# Binding a strand edge on a GIY-YIG domain protein

An exposed β-strand poses two chemical problems at once: its backbone needs hydrogen-bond partners, while the greasy and charged side chains around it need compatible neighbours. The target here, a bacterial GIY-YIG domain-containing protein, presented such a strand, flanked by helices, to a 91-residue minibinder.

Target sequence: MYYVYLLKSKRDNKLYIGQTNDLKRRLIEHNSGSNFSTKNRRPFELIYYEAYLSRQDTVIREKKLKKFKNSYKELKKRISNSLERS

Starting binder: SLDEVIAFVEKILEFAKENPKIQFVLNIADPSVAKVYPKLARYAEEEGVKVEKKGNGLSFGYLANTEEERKKRIRELEKLAEILKKVRDEQ

Modelled complex:
């Protein structure tokens, strides 16, 4: 099973988009400093995930969110309450 | 297979119970779901479980911003797992 996830950095309040097959382990890795791209933005809070049975669908979704501003804006609008409360 | 779909839903249910404030969507694309979707959708409607047909499968998930909505979402996900098991057993 596969996940596309959004983290919120408590340091800069900005989002990070990722995908993984192990959501708990990946969150630990981000917060332990094992990920080069996020180590200086710790700590992170997991605020949203999409779970997929298919890895291919997960890869497609992550790419869409990272490359297409409309998809990202629609997702932010959908989860706006979670962004405000976290 | 429906067994794989059920295991998927049950794993997400466990995580959602541990993390009720995190928003989520489940996306299930599996031929076994497509085959039984009309019956599955009927049971879901009868039990008040919100699912959407998506390609060769279904999607479950909606924003839950209050504690009451979060508890309802968990109950709906529990019912979805039960419905899937019922449909599997009827095959």
């Amino acid at each position: 099973m596969y996940y596309v996830y959004l983290l919120k950095s408590k340091r800069d309040n900005k989002l990070y988009i990722g995908q993984t097959n192990d959501l708990k382990r990946r969150l630990i890795e981000h917060n332990s400093g094992s990920n080069f791209s996020t180590k200086n933005r710790r700590p992170f809070e997991l605020i949203y995930y999409e779970a997929y049975l298919s890895r291919q669908d997960t890869v497609i979704r992550e790419k869409k969110l990272k490359k297409f501003k409309n998809s990202y804006k629609e997702l932010k609008k959908r989860i706006s309450n979670s962004l405000e409360r976290s | 297979s429906l067994d794989e779909v059920i295991a998927f839903v049950e794993k997400i249910l466990e995580f959602a119970k541990e993390n009720p404030k995190i928003q989520f969507v489940l996306n299930i694309a599996d031929p076994s779901v497509a085959k039984v979707y009309p019956k599955l959708a009927r049971y879901a409607e009868e039990e008040g479980v919100k699912v959407e047909k998506k390609g060769n499968g279904l999607s479950f998930g909606y924003l839950a911003n209050t504690e009451e909505e979060r508890k309802k979402r968990i109950r709906e996900l529990e019912k979805l797992a039960e419905i899937l098991k019922k449909v599997r057993d009827e095959q």

All structures and changes in binding described here were computed, not measured.

The binder's first strand paired with the target's strand at Ile47, Tyr49 and Ala51. Its first helix covered target residues including Met1, Tyr3 and Leu23, and a later loop met the target helix bearing Arg78. Each variant was made from the best design so far and compared with it.

## The first strand and its neighbouring helix

Lys21His changed a binder loop residue that had no lasting contact with the target. The substitution was predicted to be neutral for affinity. Histidine found no partner either, which probably explains the indifference.

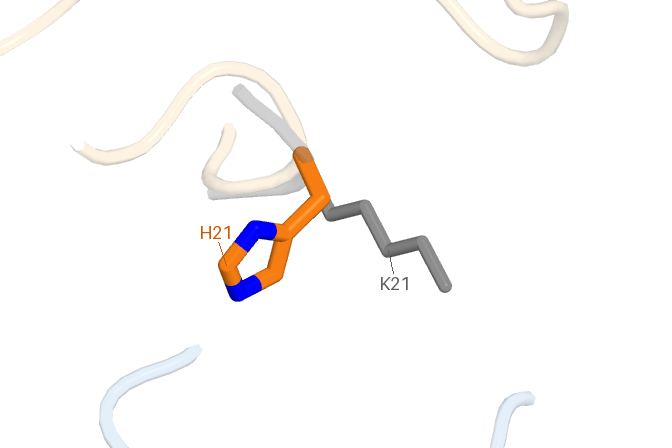
Lys21His, with the old side chain gray and the new one orange; target residues, blue in other close-ups, are too distant to be drawn. The close-ups each come from a single predicted structure, whose polar contacts are dashed; only those that persist from model to model count as bonds in the text.

Phe24Tyr added a hydroxyl to a binder ring that rested against target Tyr49. Its computed effect on binding was essentially null. Tyrosine kept that contact, suggesting that the hydroxyl was tolerated but added little.

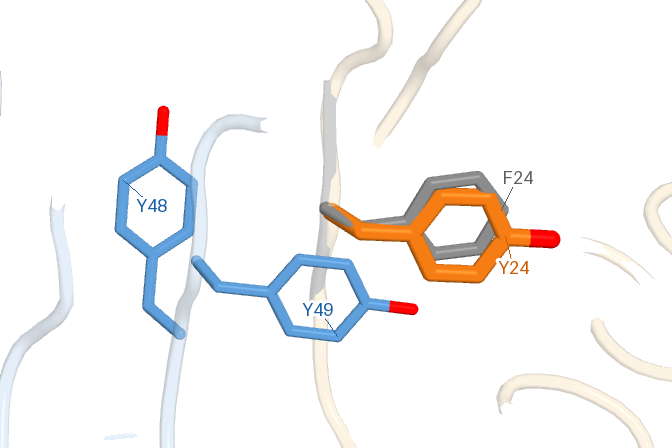
Phe24Tyr beside target Tyr48 and Tyr49.

Phe24Leu replaced the same ring beside target Tyr49 with a branched aliphatic group. The prediction was for worse binding. Leucine still touched Tyr49, so the contacts alone do not explain the loss; a flat ring may simply fit better.

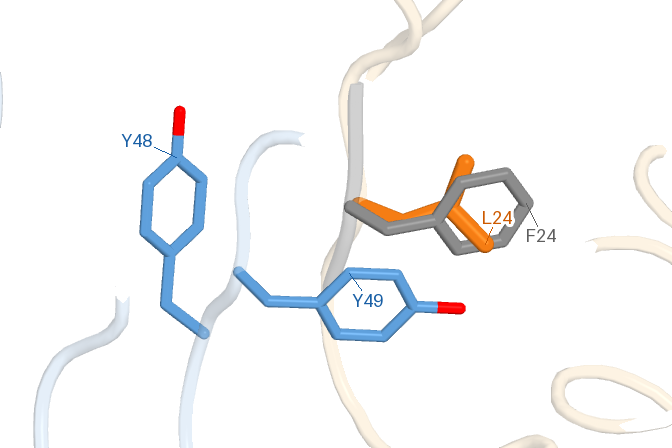
Phe24Leu beside target Tyr48 and Tyr49.

Phe8Lys put a charge where the binder's helix touched target Met1, Ala51, Tyr52 and Leu53. It left the modelled hold about as it was. Lysine reached only Met1 and Leu53, and some other contacts lapsed, but binder Leu26 and Ile28 now met those same target residues, perhaps compensating.

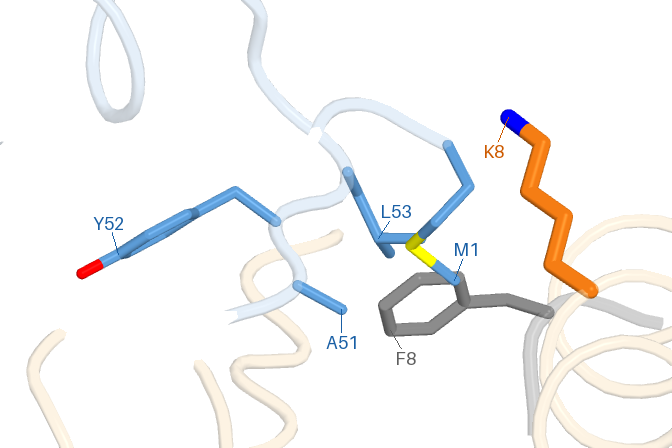
Phe8Lys with target Met1, Ala51, Tyr52 and Leu53.

Gln23Asn shortened a binder residue that paired through its backbone with target Ile47 and Tyr49 and hydrogen-bonded to target Ser82. The variant was expected to bind much as before. Asparagine lost the Ile47 pairing but kept the other bonds, which apparently sufficed. The starting binder remained the best design so far.

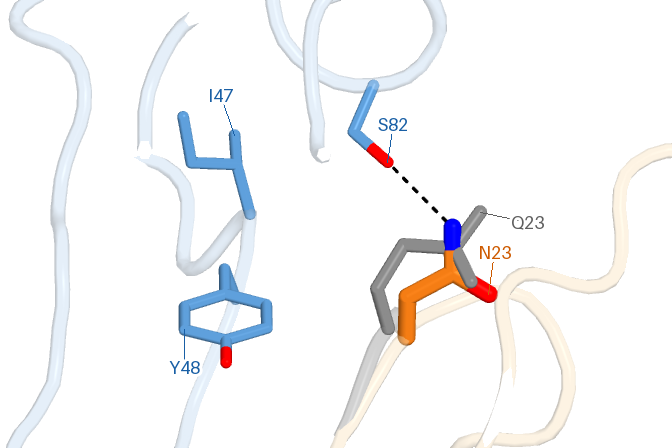
Gln23Asn with target Ile47, Tyr48 and Ser82.

Gln23Asp exchanged that glutamine, the partner of target Ser82, for an acid. Introducing it raised the predicted affinity, and the edit was carried forward. Aspartate kept the bonds to target Tyr49 and Ser82 and formed a salt bridge with target Arg85, which also bonded to the backbone of binder Lys21. Because the similarly sized asparagine had brought no gain, negative charge was the likely cause.

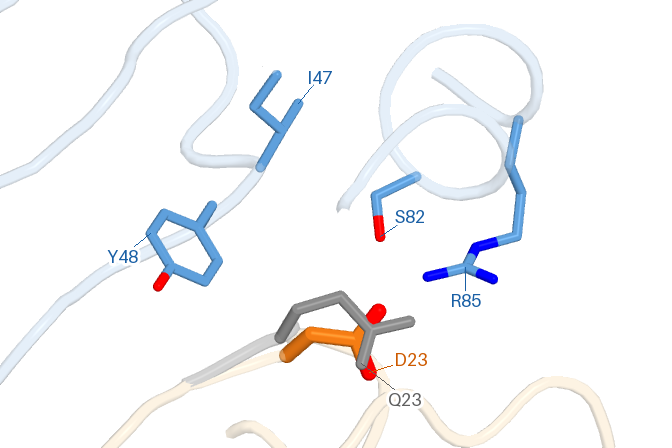
Gln23Asp with target Ile47, Tyr48, Ser82 and Arg85.

## The loop and helix on either side

Leu63Tyr enlarged a binder loop residue that, in the best design so far, touched target Ile79. The substitution greatly enhanced predicted affinity and was kept. Tyrosine lay against both Ile79 and Arg78 of the target and hydrogen-bonded to the arginine. It probably suited this spot because arginine offers both a hydrocarbon stem for a ring to cover and a polar tip for a hydroxyl.

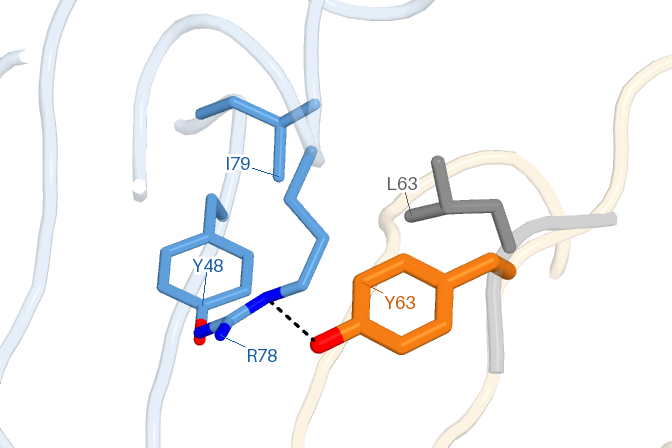
Leu63Tyr with target Tyr48, Arg78 and Ile79.

Glu4Lys and Phe8Met came together in the binder's first helix, where Glu4 had no stable partner and Phe8 covered target Met1, Ala51, Tyr52 and Leu53. Their computed effect was favorable, and both were kept. Methionine preserved the ring's contacts, while lysine only grazed Leu53. Flexible packing or the charge reversal could have helped, but neither edit was tested alone.

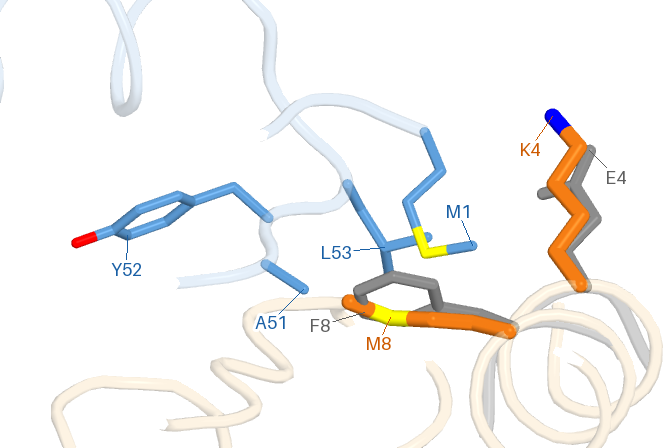
Glu4Lys and Phe8Met with target Met1, Ala51, Tyr52 and Leu53.

## Across the paired strands and their flanks

Asp23Tyr and Phe24Tyr altered adjacent binder residues, the first bonded to target Ser82 and the second resting on target Tyr49. The prediction was for far worse binding. Binder Tyr23 met target Tyr48 and Ile79 but lost Ser82, and binder Tyr63 lost its contacts with target Arg78. Since Phe24Tyr had earlier been neutral and again kept its contact, the bulky, uncharged residue at position 23 was the likelier cause.

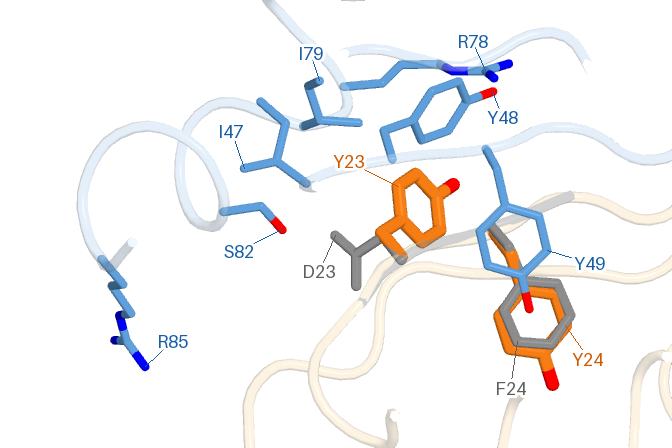
Asp23Tyr and Phe24Tyr with target residues including Tyr48, Tyr49, Arg78, Ile79 and Ser82.

Asp23Gln and Tyr63Leu restored the starting residues where the binder hydrogen-bonded to target Ser82 and Arg78. They left the modelled hold far looser. Both bonds vanished, as did those from binder Lys21 and Asn65 to target Arg85. Regained backbone pairing with target Ile47 apparently could not replace this polar network.

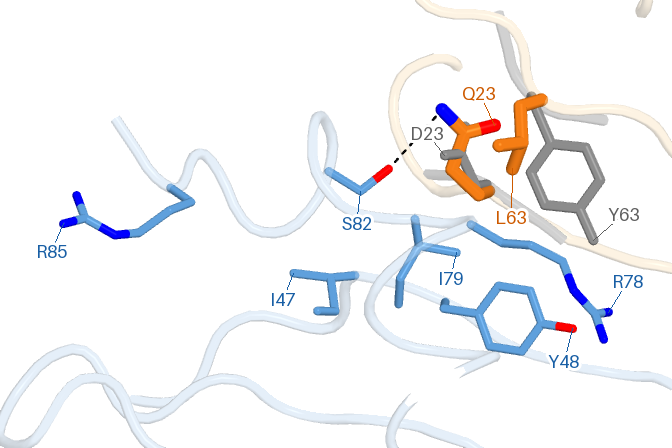
Asp23Gln and Tyr63Leu with target Ile47, Tyr48, Arg78, Ile79, Ser82 and Arg85.

Phe15Val and Asp23Val removed a binder ring spanning target Leu23, Lys24, Leu46 and Tyr49, along with the acid bonded to target Ser82. Together they were predicted to make the design bind far worse. Binder Val15 reached only Tyr49, Val23 traded Ser82 for contact with target Tyr48, and binder Glu18 lost its salt bridge to target Lys24. Either edit may have contributed.

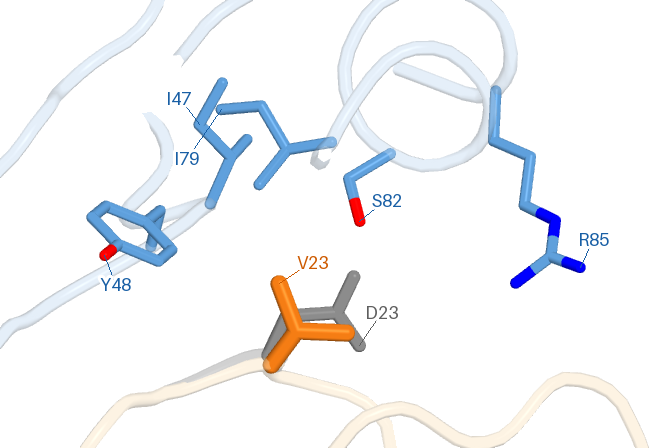
Asp23Val with target Ile47, Tyr48, Ile79, Ser82 and Arg85.

Met8Glu and Phe15Ile changed the binder residues covering the target patches around Ala51 and Leu23, respectively. Introducing them lowered predicted affinity. Glutamate hydrogen-bonded to the backbone of target Met1 but left Ala51 and Tyr52, while isoleucine retained only target Tyr49. Reduced hydrophobic coverage was a plausible cause, though it cannot be assigned to one edit.

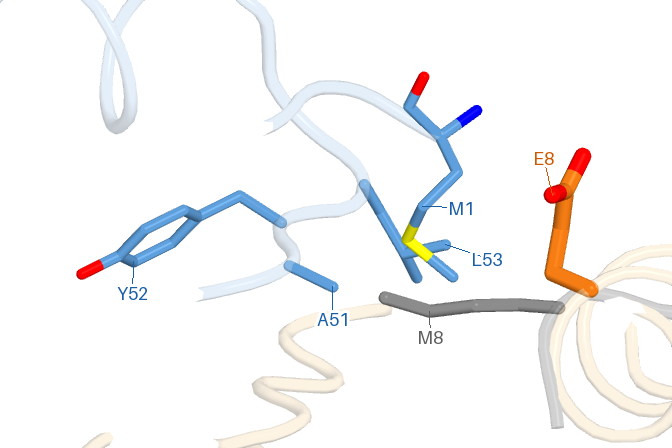
Met8Glu with target Met1, Ala51, Tyr52 and Leu53.

Lys21Thr and Phe24Asn replaced the binder residue whose backbone bonded to target Arg85 and the ring against target Tyr49. The substitutions sharply reduced predicted affinity. Threonine only brushed Arg85, which also lost its bond to binder Asn65, while the new asparagine still touched Tyr49. A cost for losing the ring would agree with Phe24Leu, but the threonine may also have mattered.

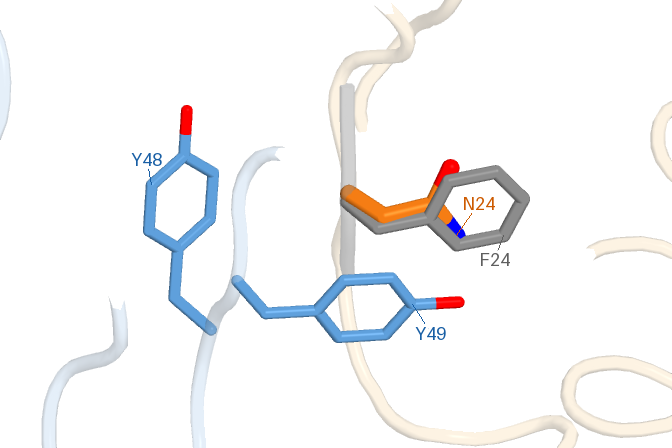
Phe24Asn beside target Tyr48 and Tyr49.

## The target's helices and hydrophobic patches

Tyr63Phe removed just the hydroxyl from the binder residue bonded to target Arg78. Its computed effect was unfavorable. The ring still lay against target Tyr48, Arg78 and Ile79, but the hydrogen bond was gone, as was the one between binder Asn65 and target Arg85. This suggested that tyrosine supplied more than bulk.

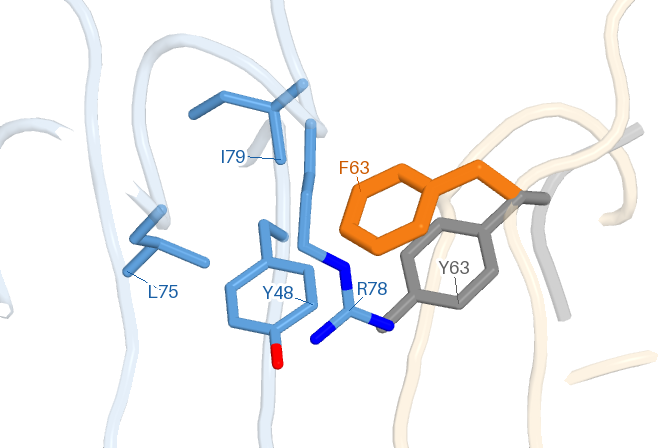
Tyr63Phe with target Tyr48, Leu75, Arg78 and Ile79.

Phe15Leu and Glu18Asp replaced the binder's ring over the target Leu23 patch and shortened the acid paired with target Lys24. The prediction was for no real difference in binding. Leucine touched target Tyr3 instead, and aspartate had no lasting partner. The contacts do not readily explain this tolerance, a reminder that a visible salt bridge need not be essential.

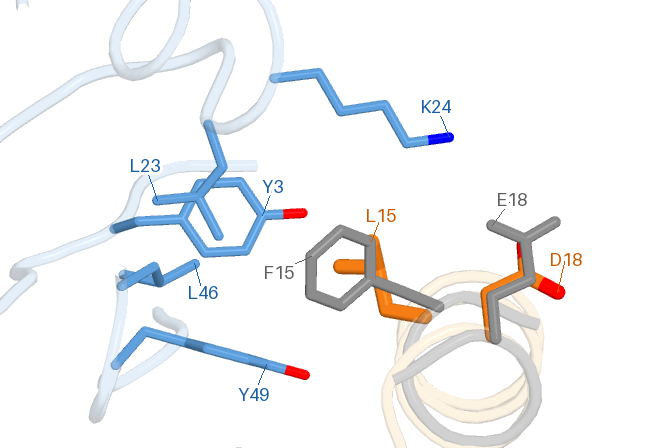
Phe15Leu and Glu18Asp with target Tyr3, Leu23, Lys24, Leu46 and Tyr49.

Asp23Ile put a hydrocarbon in place of the binder acid bonded to target Ser82. It left the modelled hold looser. Isoleucine paired with the backbone of target Ile47 and touched target Tyr48, but the Ser82 bond disappeared and binder Tyr63 lost target Ile79. Greasy contact seemed a poor substitute for charge and hydrogen bonding here.

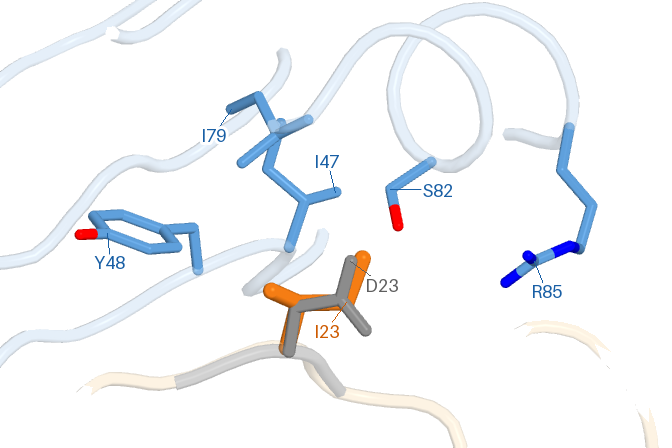
Asp23Ile with target Ile47, Tyr48, Ile79, Ser82 and Arg85.

Met8Ile and Ile12Asn changed binder helix residues that together covered target Met1, Tyr3, Ala51, Tyr52 and Leu53. The pair was expected to make the design bind far worse. Binder Ile8 kept only Met1 and Leu53, while Asn12 exchanged its packing for a hydrogen bond to target Tyr49. That bond probably could not repay the hydrophobic contact lost across both positions.

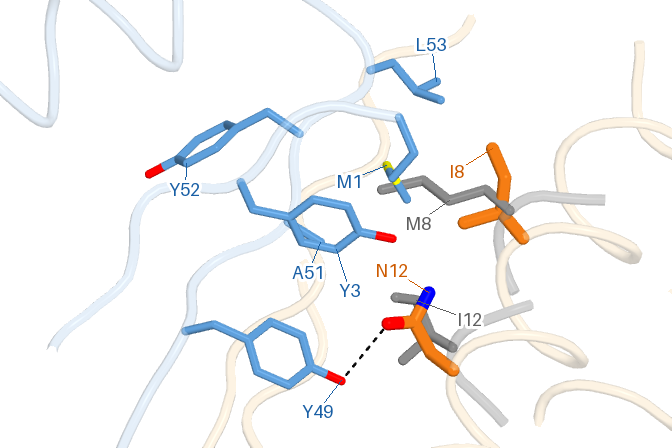
Met8Ile and Ile12Asn with target Met1, Tyr3, Tyr49, Ala51, Tyr52 and Leu53.

## The whole interface

The best design overall carried Glu4Lys, Phe8Met, Gln23Asp and Leu63Tyr. It was predicted to bind far better than the start, with a confidently modelled interface.

Final binder: SLDKVIAMVEKILEFAKENPKIDFVLNIADPSVAKVYPKLARYAEEEGVKVEKKGNGLSFGYYANTEEERKKRIRELEKLAEILKKVRDEQ

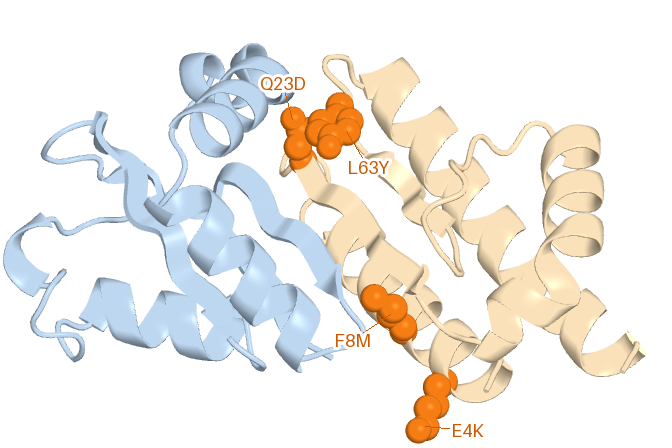
The final complex, with the target pale blue, the binder pale orange and the changed side chains as orange spheres.

The predictions favor a binder that pairs positions 23, 25 and 27 with the backbone of target Tyr49 and Ala51. They prefer aspartate at binder position 23, near target Ser82 and Arg85, although its salt bridge did not persist in the final model. They also favor an aromatic ring at binder position 24 against target Tyr49, and tyrosine at 63 to offer target Arg78 both a ring and a hydroxyl.

On the binder's helix, Met8, Ile12 and Phe15 supplied the hydrophobic cover, though variants with lysine at 8, or leucine at 15 with aspartate at 18, were tolerated. The predictions argue against neutral or greasy residues at binder position 23, losing the ring at 24 or the hydroxyl at 63, and stripping hydrophobic contact from two helix positions at once.